Reading an antibody interface with a glyoxalase-like domain-containing protein

The target, a glyoxalase-like domain-containing protein from Actinomycetes: MATYIKSVTFDCADALVVGRFWAAALGGELEEDSTSDKSFVEAPGWGGPNLWFQRVPESKTTKLRMHFDLRAPDGVAAEVKRLEALGATVADNQREDDQREDDQGELVVMRDPEGNEFCVEL

The starting antibody Fv: VH: EVQLVESGGGLVQPGGSLKLSCAASGFTFSDRSMNWVRQAPGKGLEWVARIMSKKFGYDTYYADSVKDRFTISRDDSKNTAYLQMNNLKTEDTAVYYCARLANFFPESPSYWGQGTLVTVSS VL: QTVVTQEPSLTVSPGGTVTLTCGSSTGAITDGHFLNWVQQKPGQAPRGLIGSSGRRFSGTPARFSGSLLGGKAALTLSGVQPEDEAEYYCLLKYNGHYVFGGGTKLTVL

This is the structural model for those sequences.
């Protein structure tokens, strides 16, 4: 039997800030014993990996080399607004006309509250 | 040293009401979600209801079997959780446990009271 | 709703080995949802035995071990003792709700 992804761990500056964001964004649950040093997000349902966040002294200095691609079943524009209300931002130099090239393929690159990049798409 | 003490059980007619109490000590009650779990005679454990701490907005969750009939609440100034049970049915007959159920982080056991018996019978 | 299934009853001789399993009716249970193996002896409140990592909690004998087996949570007792006669439940967490398995009655004969 092959191995499998149990969880995804992020290094962070404040585990509560990013933990709260990702819990709300995914519809998961932030564990009640989470702290700014370490937090855990239980993914919704039986699918998808759980998330760990752990504080580290080093800062993010370059873009991530791995990111989530999120489905937006009720539309990308609505999901972007929802995620912005939770503390995400749209990437500053994102060229939106380049991101609408396919069959109304809407893709927006966003950053979480600590600047971690992720994509929102239909 | 975690202690949970249930009270308020007894005999009640179908359609009646009962309010259970759970007095907690040995931990910071206001920081923890609290649960009711029941066990019908000769049957397994059934989770009934959960109430989150103030930090999580006192959000509540219910098993489908009791939704709209039972209400979980808490009074952090008294370190006490409550279960208001309305429109009781014979199938609600059980020992009712107050519990501080485990989370993923930190890894810990669930903690239980000794239970209080509720009998719903004509 | 997902049903969590356990063997209803198992019998083992003293000194024997037995494995209890805990599985979802809709598919494999990930260890991201499994929390505890819980023991309940007759007339007593339940207690946690083993956590999600397979760590034994204080007071749990070394003869108890937890694992994942073919997409199920598993509890193995090696060298079973008469005092292990009890009901055993798995406890999971799912969308803010807790879910107990149906329970296994272990008889030691």
């Amino acid at each position: 039997m092959a191995t499998y992804i149990k969880s995804v761990t992020f290094d962070c500056a404040d585990a509560l800030v990013v933990g709260r964001f990702w819990a709300a964004a995914l519809g998961g649950e932030l564990e009640e014993d989470s702290t700014s040093d370490k937090s855990f997000v239980e993914a919704p349902g039986w699918g998808g990996p759980n998330l760990w966040f752990q504080r580290v002294p080093e800062s993010k200095t370059t873009k991530l080399r791995m990111h989530f691609d999120l489905r937006a079943p009720d539309g990308v524009a609505a999901e972007v607004k929802r995620l912005e209300a939770l503390g995400a931002t749209v990437a500053d130099n994102q060229r939106e006309d380049d991101q609408r090239e396919d069959d109304q393929g809407e893709l927006v690159v966003m950053r979480d509250p600590e600047g971690n990049e992720f994509c929102v798409e239909l | 040293e975690v202690q949970l003490v249930e009270s308020g059980g007894g005999l009640v007619q179908p359609g009646g009401s009962l309010k259970l109490s759970c007095a907690a000590s040995g931990f910071t009650f206001s920081d923890r979600s609290m649960n009711w779990v029941r066990q019908a005679p000769g049957k397994g454990l059934e989770w009934v209801a959960r109430i989150m701490s103030k930090k999580f907005g006192y959000d509540t969750y219910y098993a489908d079997s009791v939704k709209d009939r039972f209400t979980i609440s808490r009074d952090d100034s008294k370190n006490t959780a409550y279960l208001q049970m309305n429109n009781l049915k014979t199938e609600d007959t059980a020992v009712y446990y107050c519990a501080r159920l485990a989370n993923f982080f930190p890894e810990s056991p669930s903690y239980w009271g000794q239970g209080t018996l509720v009998t719903v019978s004509s | 709703q997902t049903v969590v299934t356990q063997e209803p009853s198992l019998t083992v001789s003293p000194g024997g080995t037995v494995t209890l399993t805990c599985g979802s009716s809709t598919g494999a249970i990930t260890d991201g949802h499994f929390l505890n193996w819980v023991q309940q002896k007759p007339g007593q409140a339940p207690r946690g035995l083993i956590g999600s990592s397979g760590r034994r909690f204080s007071g749990t004998p070394a003869r108890f071990s937890g694992s994942l087996l073919g997409g199920k949570a598993a509890l193995t007792l090696s060298g079973v003792q008469p005092e292990d006669e009890a009901e055993y439940y798995c406890l999971l967490k799912y969308n803010g709700h807790y879910v107990f398995g149906g329970g296994t009655k272990l008889t030691v004969l």

The site includes an acidic target loop running E29, L30, E31, E32, D33 and S34, strands bearing F40 and W52, and a second loop around G45 and W46. Antibody residues are marked heavy or light and numbered sequentially along each chain; unmarked residues are the target's. Every structure and outcome here is computed, and none is measured in an assay. Each candidate is built on and compared with the working design, the best so far.

1. True or false: light Y94->S + light N95->T strengthens binding. False; predicted binding is essentially unchanged, and the start remains the working design. In CDR-L3, serine gives up the tyrosine's contact with target G45 and W46, and threonine loses the asparagine's hydrogen bond to the G45 backbone. New interactions, including a salt bridge from heavy R50 to target E32, may offset these losses.

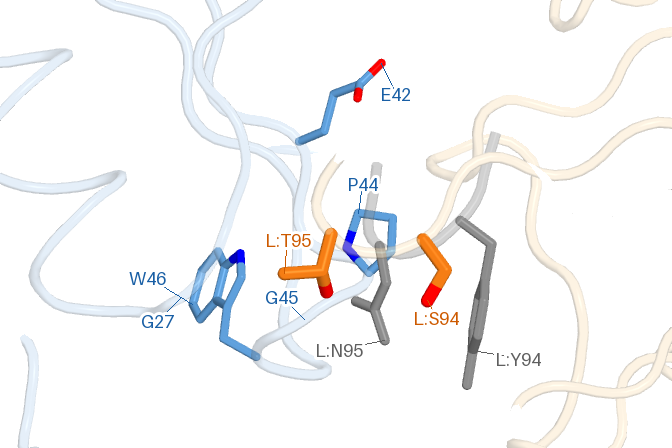
Light Y94->S + light N95->T near target P44, G45 and W46, with old side chains gray, new ones orange and target residues blue. Only one of the repeated predictions is pictured each time, with dashes for its possible hydrogen bonds; the text follows the consensus of the predictions, so the two can differ.

2. What would you expect from heavy R32->K + heavy F105->K? Expect weaker binding, so neither swap stays. Beforehand, the arginine pairs with target D33, and the phenylalanine lies against D33, S34, K38 and W52. The candidate cannot be placed reliably on the target, leaving no new contacts to explain the decline.

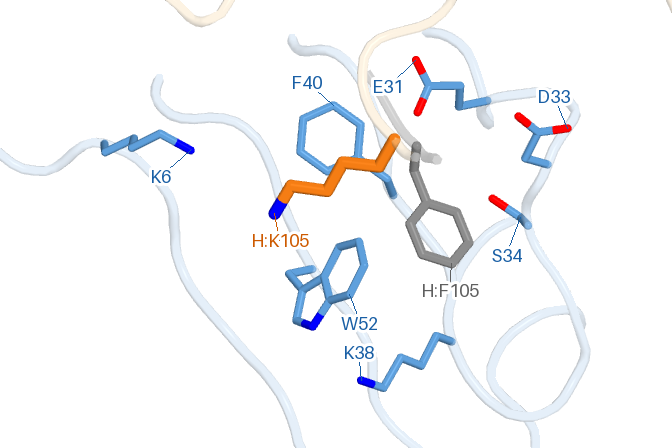
Heavy F105->K beside target D33, S34, K38 and W52.

3. True or false: with heavy M52->R + light G32->T, the antibody no longer binds as well. False; it is predicted to bind better, and both swaps carry forward. The CDR-H2 methionine only grazes target E29, whereas arginine forms salt bridges with E29 and E32 and hydrogen-bonds to the L30 backbone. Light T32 trades a backbone bond to target N50 for contact with K6. Positive charge against the acidic loop is a plausible explanation, though the swaps are not tested separately.

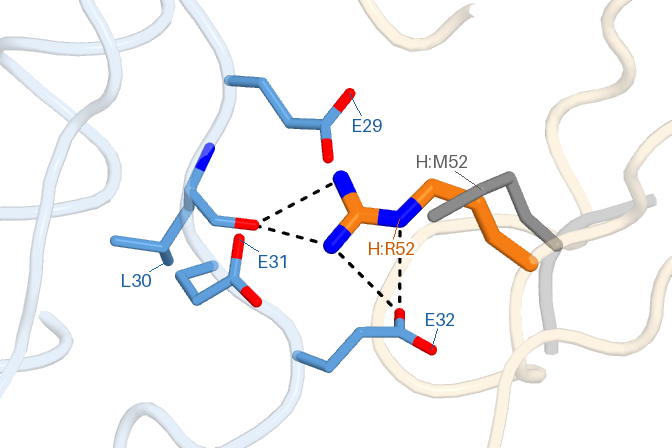
Heavy M52->R beside target E29, L30 and E32.

4. True or false: heavy R52->G + heavy F56->H tightens binding. False; predicted binding gets much weaker, and the pair is dropped. Glycine has no side chain to reach target E29 and E32, so both of the arginine's salt bridges go. Histidine hydrogen-bonds to the L30 backbone but loses the phenylalanine's packing against L30 and E32. Either loss could contribute.

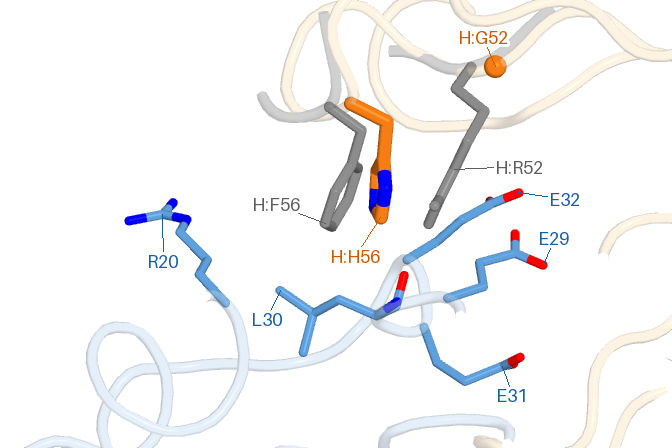
Heavy R52->G + heavy F56->H near target E29, L30 and E32.

5. What should happen with heavy F104->G + light L92->F? Expect stronger binding; both swaps join the working design. Glycine largely surrenders the ring's contact with target E31 and F40, while heavy P106 shifts from D33 to W52. Light F92 rests against target W46, as the leucine does before it. A more flexible CDR-H3 may settle better, or an aromatic partner may suit W46.

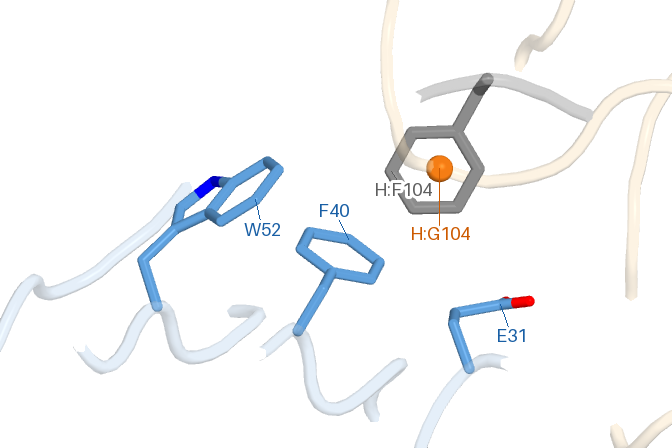
Heavy F104->G near target E31, F40 and W52.

6. True or false: with heavy F105->G + light I29->L, binding falls short of the working design's. True, by a wide predicted margin, so both are discarded. The phenylalanine spreads across target E31, D33, S34, K38, S39, F40 and W52, a surface that glycine hardly reaches. The light swap also loses contact with W46. Leaving the aromatic patch of F40 and W52 uncovered is probably costly.

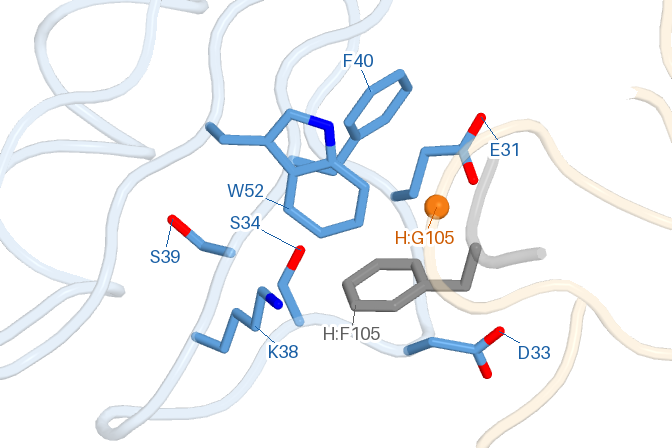
Heavy F105->G among target D33, K38, F40 and W52.

7. True or false: heavy R52->L + light D31->S improves binding. False; computed binding is far weaker, and the working design stands. Leucine cannot make the arginine's salt bridges to target E29 and E32, and the other swap removes an aspartate that hydrogen-bonds to Y4. No dependable structure emerges, so this reading rests on the old contacts alone.

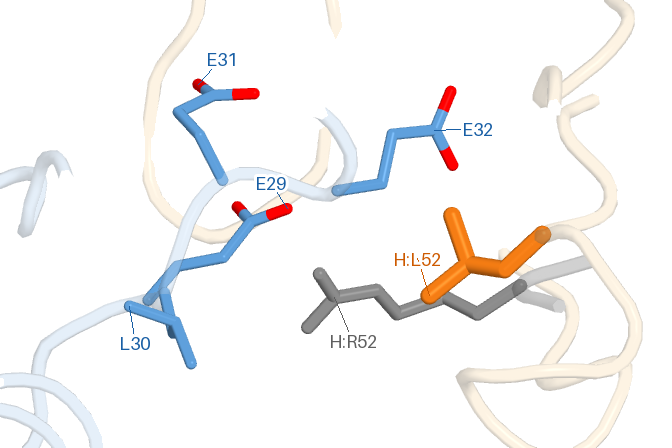
Heavy R52->L beside target E29, L30 and E32.

8. What would you expect if heavy F105->A + light G96->N were applied? Expect weaker binding, and no change to the working design. Alanine still meets target F40 and W52 but lacks the ring's reach to E31, D33, S34, K38 and S39. Light N96 adds contact with target E29. A methyl group seems too small for this broad surface, although the asparagine may share responsibility.

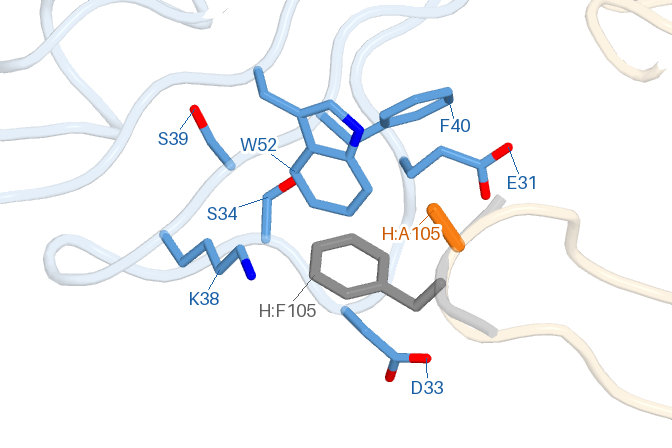
Heavy F105->A among target S34, K38, F40 and W52.

9. True or false: with heavy S53->H + light Y94->L, the antibody holds the target less well. True, as modelled, and neither is kept. Leucine preserves the tyrosine's contacts with target G45 and W46. Histidine still touches E32 but loses the serine's hydrogen bonds to it, and heavy R50 and heavy R52 both lose their salt bridges there. The larger side chain may disturb the network around E32.

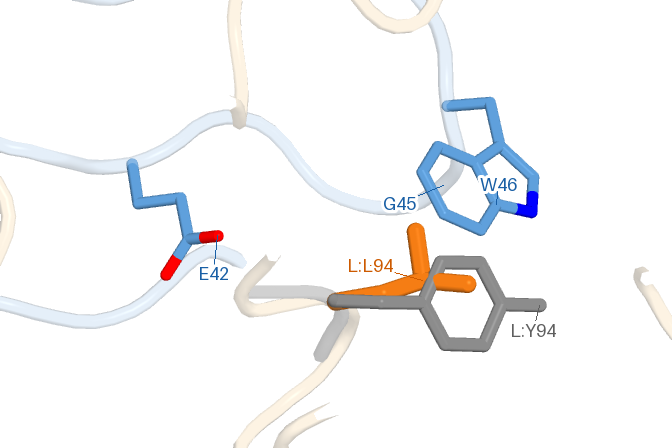
Light Y94->L beside target G45 and W46.

10. True or false: heavy R50->M + light V99->A strengthens binding. False; predicted binding drops sharply, so the candidate is set aside. Methionine is long but uncharged, and the arginine's salt bridges to target E29 and E32 vanish. Alanine meanwhile loses the valine's contact with W46. Both target loops lose a partner, so the cost cannot be assigned to one swap.

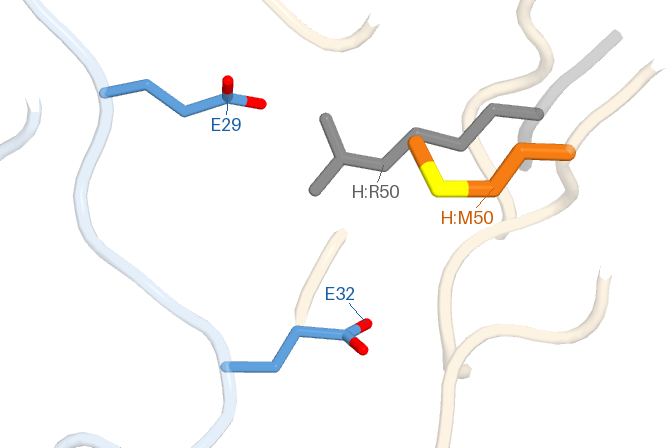
Heavy R50->M beside target E29 and E32.

11. What would heavy S53->Y + light G96->N do? Expect much weaker binding, which leaves the working design as it is. Tyrosine lies against target E32 and bonds to its backbone in place of the serine's hydrogen bonds, while heavy R52 loses its salt bridge to E32. Light N96 only brushes E29. The echo of candidate 9 suggests that bulk fits poorly at heavy position 53, though light N96 also appears in weaker candidate 8.

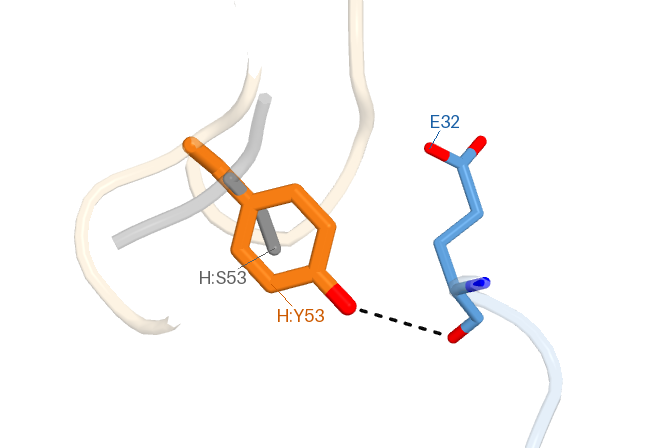
Heavy S53->Y beside target E32.

12. True or false: with heavy R32->K + light A28->P, the antibody no longer binds as well. False; it is predicted to bind better, and both swaps are adopted. Lysine keeps the salt bridge to target D33, and proline gives up a marginal contact with W46. Heavy K55 also loses a close, like-charge approach to target R20, which may help, but the contacts offer no firm explanation. In hindsight, heavy F105->K looks the likelier problem in candidate 2.

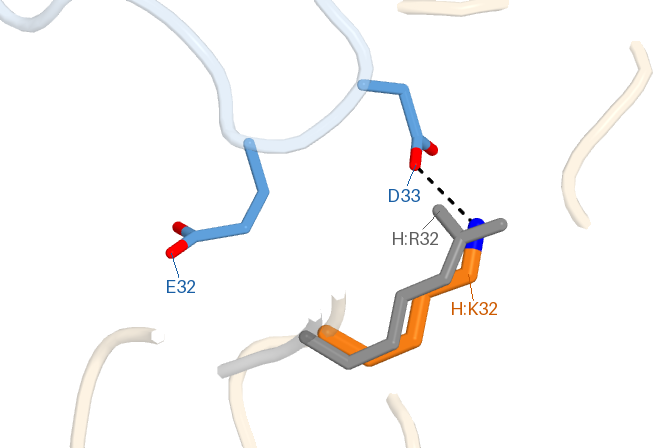
Heavy R32->K beside target E32 and D33.

13. True or false: heavy G104->F + light N95->G makes binding stronger. False; modelled binding is far weaker, and neither carries forward. The returning ring meets target F40 and E42, and its backbone bonds to E31, but heavy R52, heavy S53 and heavy F56 each lose some packing against the acidic loop. Glycine forfeits the asparagine's bond to the G45 backbone. Candidate 1 tolerates losing that bond, hinting that the ring or added CDR-L3 flexibility matters here.

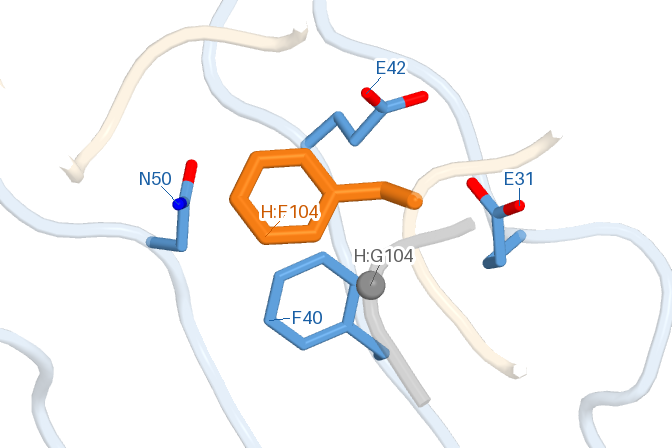
Heavy G104->F near target E31, F40 and E42.

14. What would you expect of heavy R52->L + light Y94->H? Expect much weaker binding; the pair is not retained. Histidine stays against target G45 and W46 and adds hydrogen bonds to W46 and the P44 backbone. Leucine, however, loses the salt bridges to E29 and E32, and heavy R50 also lets go of E32. The added bonds apparently cannot make up for the missing charge pairs.

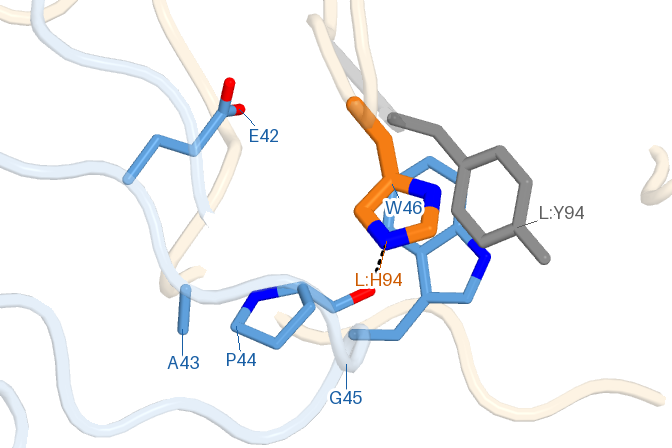
Light Y94->H beside target P44, G45 and W46.

15. True or false: with heavy R50->Y + heavy R52->H, binding no longer matches the working design's. True; it is predicted to be far poorer, and both swaps are rejected. Two arginines that pair with target E29 and E32 become largely neutral rings. The modelled placement is too uncertain to show new contacts, but lost charge would fit the earlier swaps at these positions.

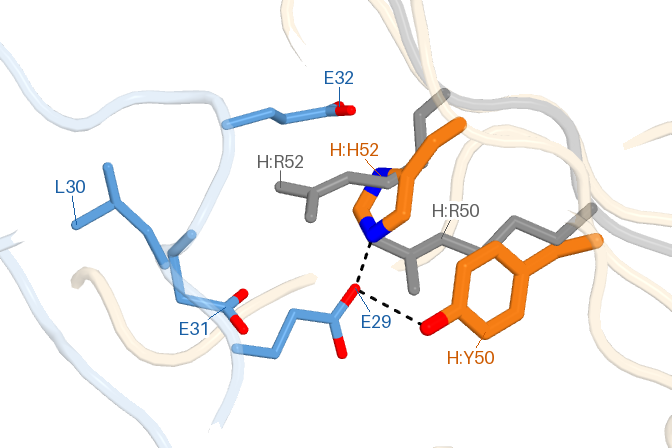
Heavy R50->Y + heavy R52->H near target E29 and E32.

The best design overall is candidate 12: VH: EVQLVESGGGLVQPGGSLKLSCAASGFTFSDKSMNWVRQAPGKGLEWVARIRSKKFGYDTYYADSVKDRFTISRDDSKNTAYLQMNNLKTEDTAVYYCARLANGFPESPSYWGQGTLVTVSS VL: QTVVTQEPSLTVSPGGTVTLTCGSSTGPITDTHFLNWVQQKPGQAPRGLIGSSGRRFSGTPARFSGSLLGGKAALTLSGVQPEDEAEYYCLFKYNGHYVFGGGTKLTVL

It carries heavy R32->K + heavy M52->R + heavy F104->G + light A28->P + light G32->T + light L92->F. Its interface is modelled with confidence, and it is predicted to bind far better than the start.

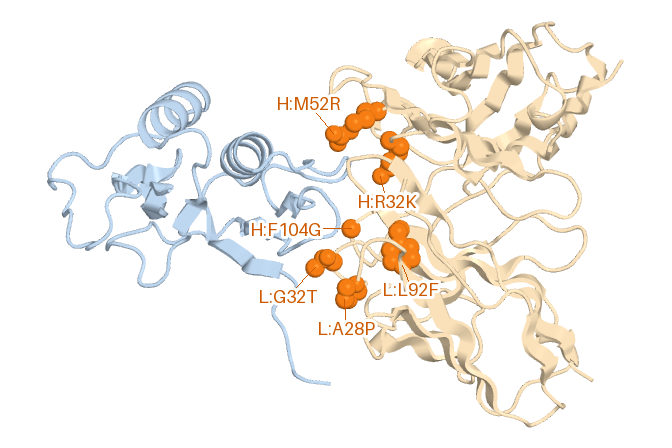
The whole final complex, with the target pale blue, the antibody pale orange and side chains that differ from the start as orange spheres.

Against this target, the predictions favor positive charge facing the acidic loop: arginines at heavy positions 50 and 52 for target E29 and E32, and lysine or arginine at heavy 32 for D33. They favor a small hydrogen-bonding serine at heavy 53, a broad phenylalanine at heavy 105 over F40 and W52, and glycine at heavy 104 together with phenylalanine at light 92. The light chain covers target W46, with some latitude at light 94 and 95. Since the swaps all come in pairs, these preferences are inferences, but the predictions consistently disfavor candidates that neutralize either CDR-H2 arginine, enlarge heavy 53 or remove the ring at heavy 105.